The target is a bacterial glutaredoxin, a small protein of the thioredoxin fold. Its site takes in the Cys-Gly-Phe-Ser motif, the neighboring loops and a helix lined with charged side chains.

Target sequence: MDEALSQRIQGLIEGHRVVLFMKGNKMFPQCGFSAQVLGILKEVGVDFEAHNILADPELRQGLKEYSNWPTFPQLYVKGKLVGGCDIVTQLYESGDLVPLLQQDA

Starting binder, a helical minibinder of 85 residues: GEREITKEEALQLLREGYEEEKEWAKLAEEKGPAVARQFIHQLIFDAYMEKYGIPSEEMQKNLEKAFEENLPELVELFEKLLAEQ

The two are predicted to dock like this:
Amino acid sequence: MDEALSQRIQGLIEGHRVVLFMKGNKMFPQCGFSAQVLGILKEVGVDFEAHNILADPELRQGLKEYSNWPTFPQLYVKGKLVGGCDIVTQLYESGDLVPLLQQDA
Amino acid sequence: GEREITKEEALQLLREGYEEEKEWAKLAEEKGPAVARQFIHQLIFDAYMEKYGIPSEEMQKNLEKAFEENLPELVELFEKLLAEQ
Repeated sequence: MDEALSQRIQGLIEGHRVVLFMKGNKMFPQCGFSAQVLGILKEVGVDFEAHNILADPELRQGLKEYSNWPTFPQLYVKGKLVGGCDIVTQLYESGDLVPLLQQDA
Repeated sequence: GEREITKEEALQLLREGYEEEKEWAKLAEEKGPAVARQFIHQLIFDAYMEKYGIPSEEMQKNLEKAFEENLPELVELFEKLLAEQ
């Protein structure tokens, strides 16, 4: 992955406490897995940024390399990948997601 | 219009999506069954979009239905394609 793309990705991930890379956007999710994570975040009420990877193929492929994670959605908290739909859902159902979203470094 | 996606269509979409993303297939398998399932869904959804564009709300539901109803066969095909790589 070229350095410019890596720097761009790092900037997006670190630019907000909670960052979601998803298929579609907050208003119109385009995939059931993306919609599920989006719904969880809205239910929790956390402030988050969302990026539509369907609109940005370079970002989409770069994120897979950056994270070593091949699917979307991808949720980042404080610069670290939490996971995709399965992990985020498990954390939410176990009561562990809200503390993770709210904890300081 | 509104039409159902057949098992045969879902399998074909998986083959087409796999061809475009096969370099990631082993990583998806290594991450475990849940990630592999999501990757299979991603391959089908992406292949549909490539052929037909962004699906309508109704077609999104039909794609989800076809995926869920045919998951064992889709997993079997995915594993076969991976083994042939």

All structures and changes in binding reported here are predicted, not measured. Each variant is compared with its parent, the best design up to that point.

Swap in Trp24 to Ser and Gln38 to Trp, and the binder is predicted to end up much weaker. In the parent, Trp24 on helix 1 lies against target Lys64, Glu65 and Pro70, while Gln38 on helix 2 touches target Phe33 and hydrogen-bonds to Asp86. The variant cannot be placed reliably on the target, so lost surface at 24 and added bulk at 38 both remain possible causes. The parent stays.

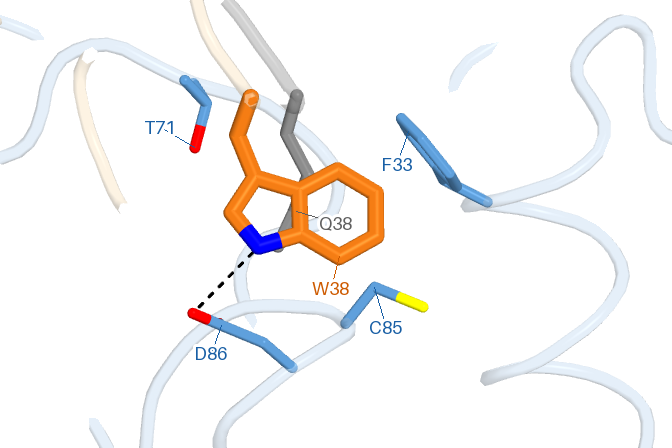
Gln38 to Trp, with the old side chain gray, the new one orange, and target Phe33, Thr71, Cys85 and Asp86 blue. Throughout, dashed lines are the polar contacts of just the one model drawn; only those that persist from model to model count as bonds in the text.

With Phe45 to Asp on helix 2, the modelled association seems to deteriorate. The ring rests on target Lys23, Gln30 and Leu54, whereas aspartate finds no lasting partner. A short, charged group probably cannot cover this patch, so Phe45 stays.

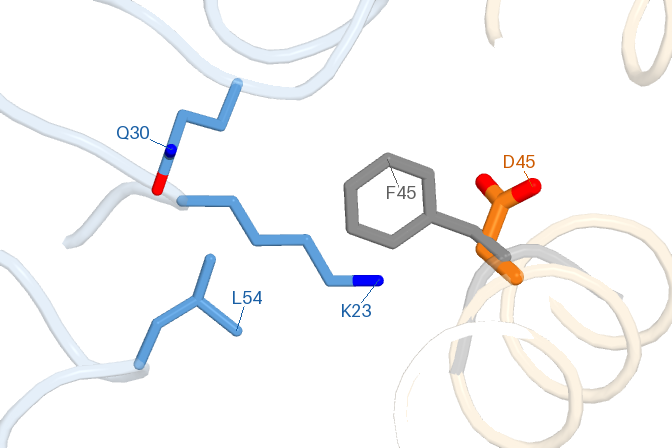
Phe45 to Asp beside target Lys23, Gln30 and Leu54.

Note: Ala34 to Gly with Gln38 to Asn, both on helix 2, is expected to strengthen the complex. Gly34 only grazes target Asp86, where alanine made contact. Asn38 gives up the hydrogen bond to Asp86 but keeps target Phe33, adds Thr71 and bonds to the Phe72 backbone. Elsewhere, binder Lys31 loses its bond to target Asn68, and binder Asp46 its salt bridge to Lys23. The shorter amide may suit this backbone well, though neither mutation is tested alone. Both carry forward.

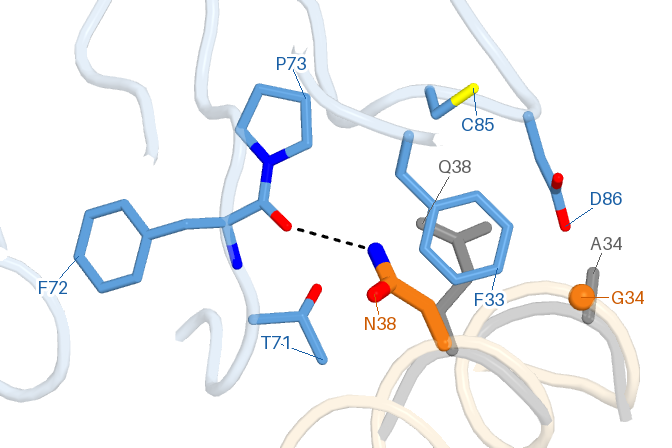
Gln38 to Asn and Ala34 to Gly near target Phe33, Thr71, Phe72 and Asp86.

Against the target, the variant with Glu23 to His and Asn38 to Leu is predicted to perform far worse than the parent. Position 23 on helix 1 goes from no stable contact to brushing target Gln61. Leu38 touches target Phe33 and Asp86, but its side chain cannot hydrogen-bond to Phe72, a plausible part of the cost. Neither is kept.

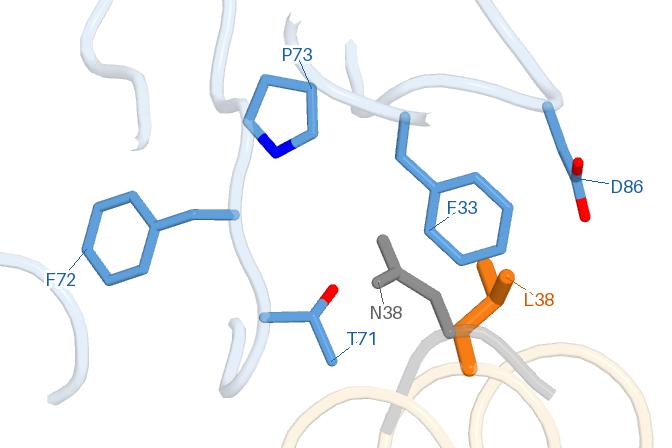
Asn38 to Leu among target Phe33, Thr71, Phe72 and Asp86.

Variant Arg37 to Met, on helix 2, is computed to be strongly affinity-lowering. Arginine only skims target Phe33, while methionine settles against it, so the contacts do not explain the drop. Arg37 stays.

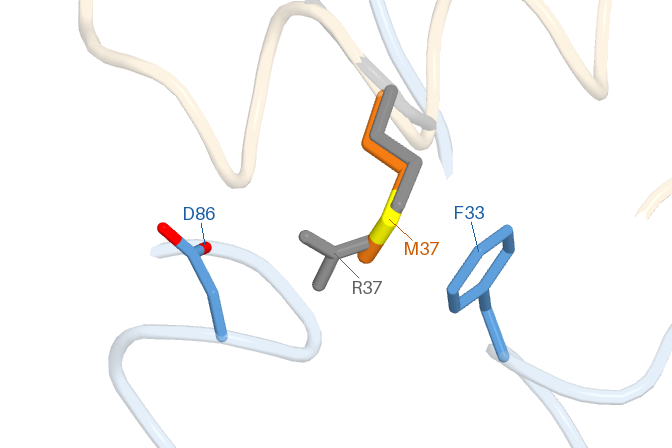
Arg37 to Met with target Phe33 and Asp86.

If we introduce Ile54 to Leu in the binder loop after helix 2, what we expect to see is tighter binding. Isoleucine scarcely reaches target Gln30, whereas leucine lies against it. Moving the branch one carbon outward probably improves the fit without adding bulk. Leu54 joins the parent.

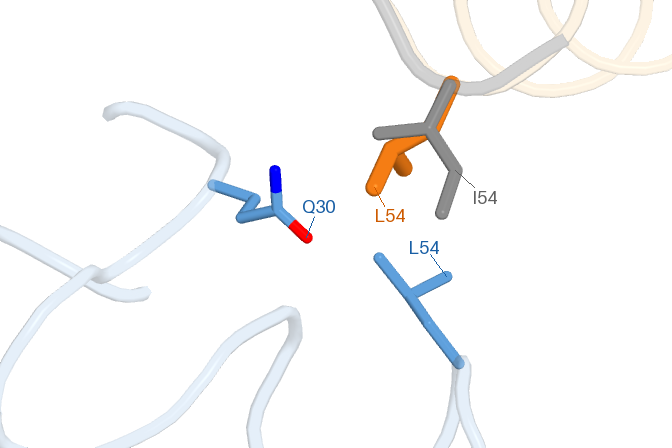
Binder Ile54 to Leu beside target Gln30 and Leu54.

Swap in His41 to Phe and Asp46 to Phe, both on helix 2, and the binder ends up weaker in the prediction. Phe41 keeps the contact with target Phe33 and adds Cys31. Phe46 trades a salt bridge with target Arg60 for packing against Lys23, Leu54 and Arg60, and binder Met49 leaves target Leu54. The added surface seems not to repay the lost charge pair, and both mutations are dropped.

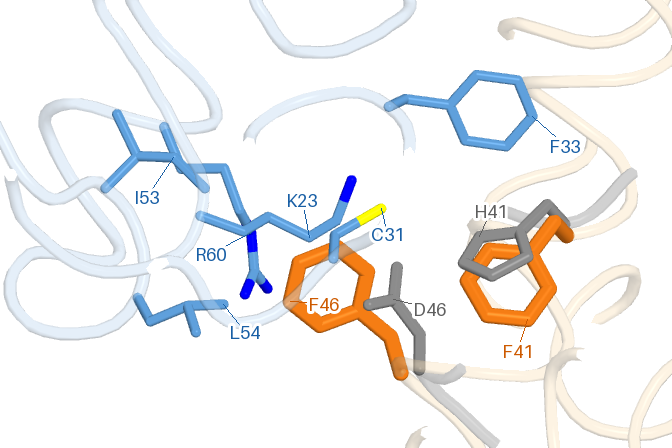
Asp46 to Phe and His41 to Phe with target Lys23, Cys31, Phe33, Leu54 and Arg60.

With Trp24 to Tyr and Leu54 to Gln, the predicted association deteriorates sharply. The smaller ring keeps target Lys64 and Pro70 but loses Glu65. Gln54 still touches target Gln30 and adds a hydrogen bond to it. Reduced ring coverage or the cost of taking an amide out of water could be responsible. The parent is unchanged.

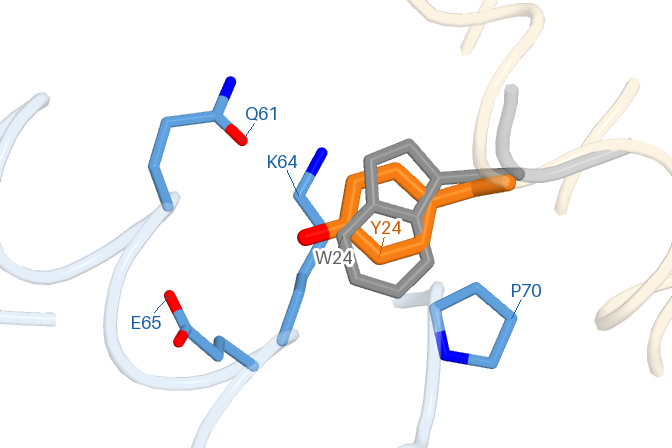
Trp24 to Tyr with target Gln61, Lys64, Glu65 and Pro70.

Note: Asp46 to Gly with Leu54 to Phe is expected to weaken the complex greatly. The parent residues engage target Arg60 and Gln30, respectively, but no trustworthy arrangement emerges for the variant. Glycine removes a charge and may loosen helix 2, while phenylalanine may crowd the loop. Neither carries forward.

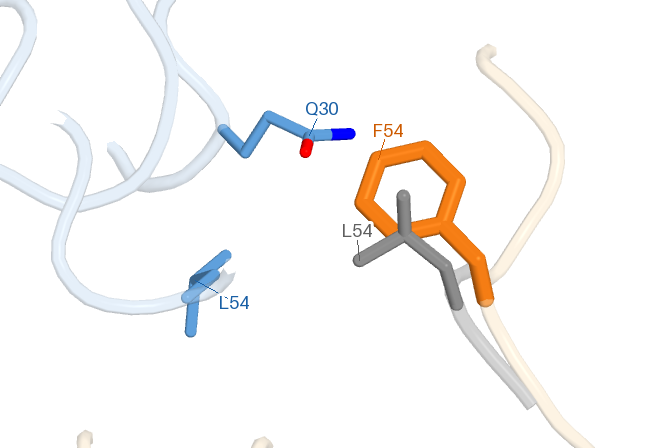
Binder Leu54 to Phe, laid onto the parent's pose, near target Gln30 and Leu54.

Against the target, the variant with Asp46 to Phe alone is modelled to perform far worse than the parent. The ring again meets target Lys23, Leu54 and Arg60 in place of the salt bridge, and binder Leu54 shifts from target Gln30 to target Leu54. This supports a need for the carboxylate, so Asp46 stays. The milder loss when His41 to Phe is also present suggests that Phe41 partly compensates.

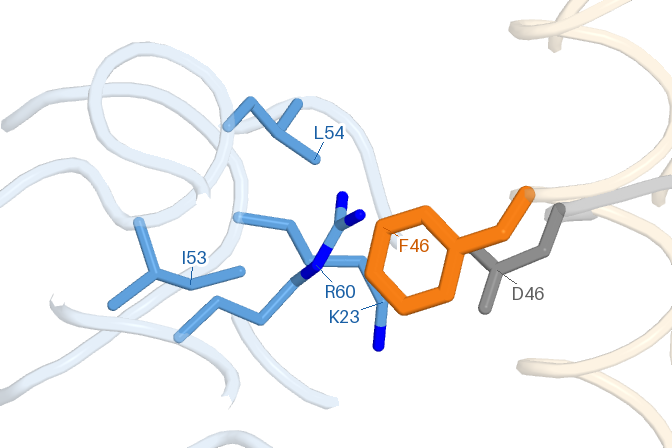
Asp46 to Phe with target Lys23, Ile53, Leu54 and Arg60.

Variant Glu64 to Asp, on helix 3, is predicted to be affinity-preserving. Glutamate hydrogen-bonds to the backbone of target Gly32, which the shorter aspartate hardly reaches. That bond apparently adds little in this setting. The parent keeps Glu64.

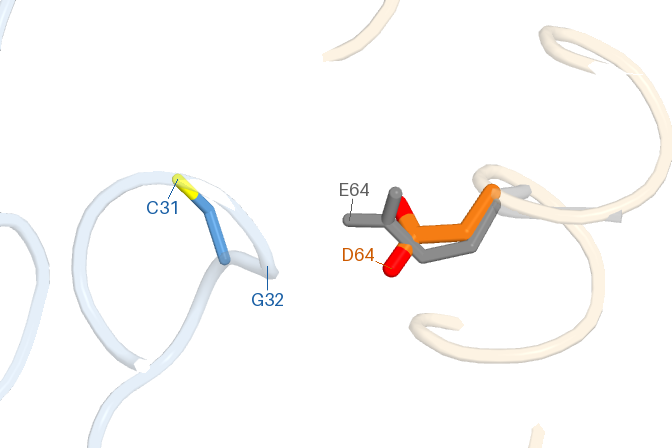
Glu64 to Asp beside target Cys31 and Gly32.

If we introduce Asn38 to Phe and Pro55 to Leu, we expect much looser binding. Phe38 spreads over target Phe33, Thr71, Cys85 and Asp86 but forfeits hydrogen bonds to Thr71 and Phe72. In the loop, Leu55 bonds through its backbone to target Gln30, which proline only brushed, while binder Glu64 loses its bond to Gly32. As with leucine at 38, nonpolar contact may be a poor substitute for the amide, though losing proline's stiffness could also matter. Both are dropped.

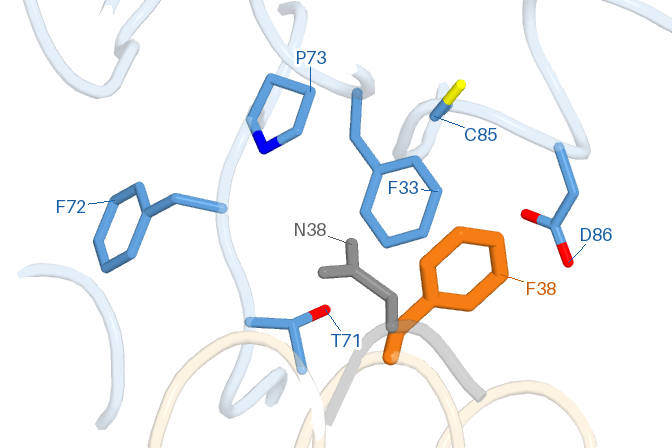
Asn38 to Phe among target Phe33, Thr71, Phe72, Cys85 and Asp86.

Swap in Val35 to Met and Phe45 to Met on helix 2, and the computed result is a much weaker binder. Met35 adds target Thr71 to valine's contacts with Trp69 and Pro70. Met45 lets go of target Gln30 and Leu54, and binder Asn38 loses its hold on Thr71 and Phe72. The missing ring may be responsible, or Met35 may displace Asn38. The parent stays.

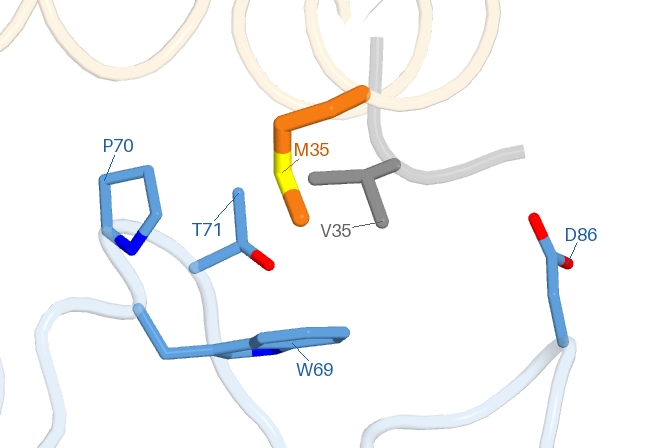
Val35 to Met with target Trp69, Pro70, Thr71 and Asp86.

With Arg37 to Ile and Gln42 to Val, the modelled association seems to deteriorate severely. In this parent, Arg37 leans on target Phe33, while Gln42 touches target Lys23 and bonds to the backbone of Pro70 and Phe72. The variant's placement is too uncertain to read contacts from. Valine cannot make those side-chain bonds, and beta-branched residues may unsettle helix 2. Neither is kept.

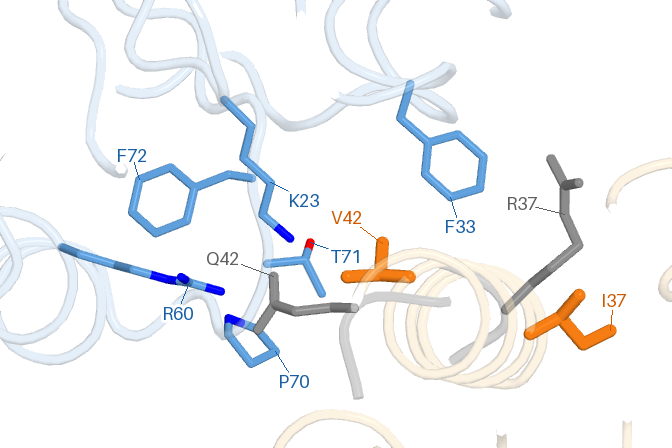
Gln42 to Val and Arg37 to Ile near target Lys23, Phe33, Pro70 and Phe72.

Note: Gln60 to Ser with Glu64 to Asp, both on helix 3, is expected to strengthen the complex. Ser60 keeps the contact with target Gln30 and adds a bond to its backbone. Asp64 retains the bond to target Gly32 and also touches Cys31. In the binder loop, Leu54 gains target Leu54 and the Pro55 backbone bonds to Gln30. Since Asp64 alone is neutral, the gain appears to need Ser60, whose small size may let this region sit closer. Both carry forward.

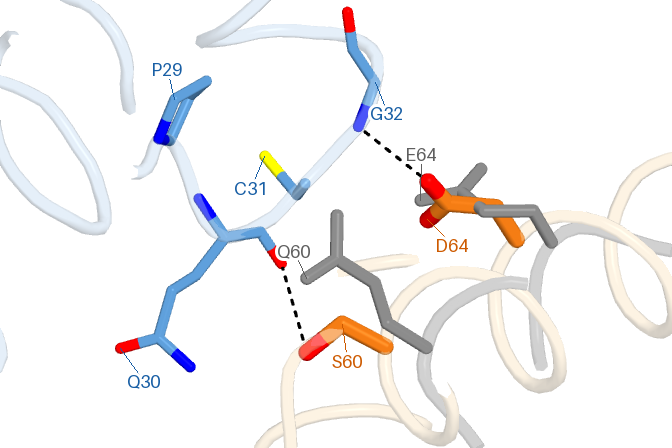
Gln60 to Ser and Glu64 to Asp along target Pro29, Gln30, Cys31 and Gly32.

Against the target, the Leu27 to Gln variant is predicted to perform on par with the parent. This helix 1 position exchanges packing against target Asn68 and Pro70 for a hydrogen bond to Asn68. Binder Lys31 gains target Pro70 as Val35 loses it, Trp24 leaves Glu65, and Ser60 loses its bond to Gln30. The changes seem to cancel, and Leu27 stays.

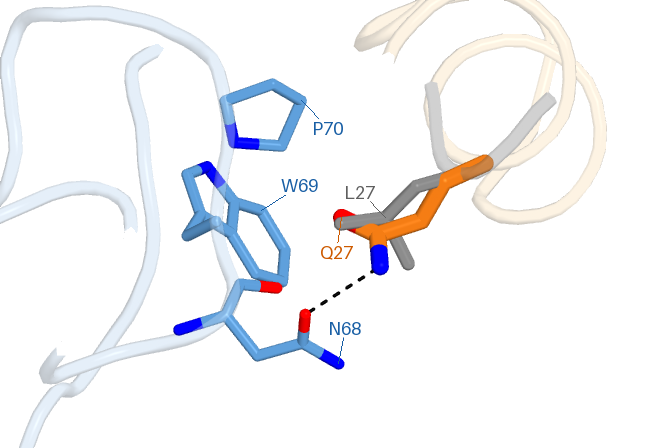
Leu27 to Gln beside target Asn68, Trp69 and Pro70.

The best design carries Ala34 to Gly, Gln38 to Asn, Ile54 to Leu, Gln60 to Ser and Glu64 to Asp. It is predicted to bind far better than the start, with a confidently modelled interface.

Final sequence: GEREITKEEALQLLREGYEEEKEWAKLAEEKGPGVARNFIHQLIFDAYMEKYGLPSEEMSKNLDKAFEENLPELVELFEKLLAEQ

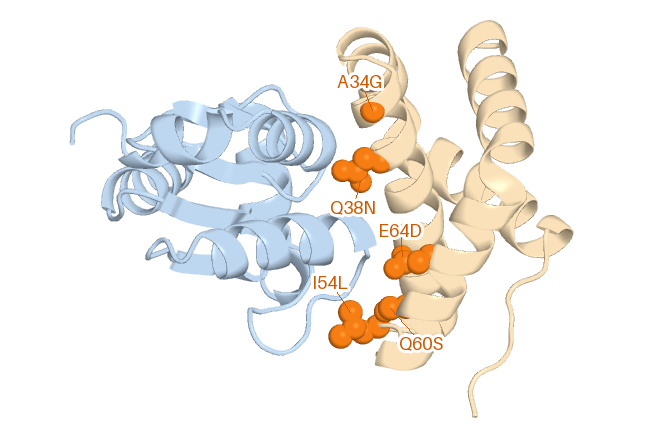
The whole final complex, with the target pale blue, the binder pale orange and side chains that differ from the start as orange spheres.

The predictions favor a binder whose helix 2 offers amides to the target backbone, Asn38 to Phe72 and Gln42 to Pro70 and Phe72. Beside them, they favor an aromatic ring at 45 over target Gln30 and Leu54, a carboxylate at 46 facing target Arg60, and arginine at 37 for reasons the contacts leave open. Binder Trp24, Val35 and Phe39 cover the area around target Pro70, while position 27 accepts leucine or glutamine. Along target Gln30 to Gly32, the preferred binder residues are leucine at 54 and short polar side chains at 60 and 64 together.

The predictions disfavor replacing the charged residues at 37 and 46 with hydrophobic ones, and removing the ring at 45. Variants with hydrophobic residues at 38 or 42, a smaller residue at 24, or glutamine or phenylalanine at 54 also fare poorly, though each carries a second mutation. On this target, extra contact is rarely predicted to repay the loss of a well-placed polar group.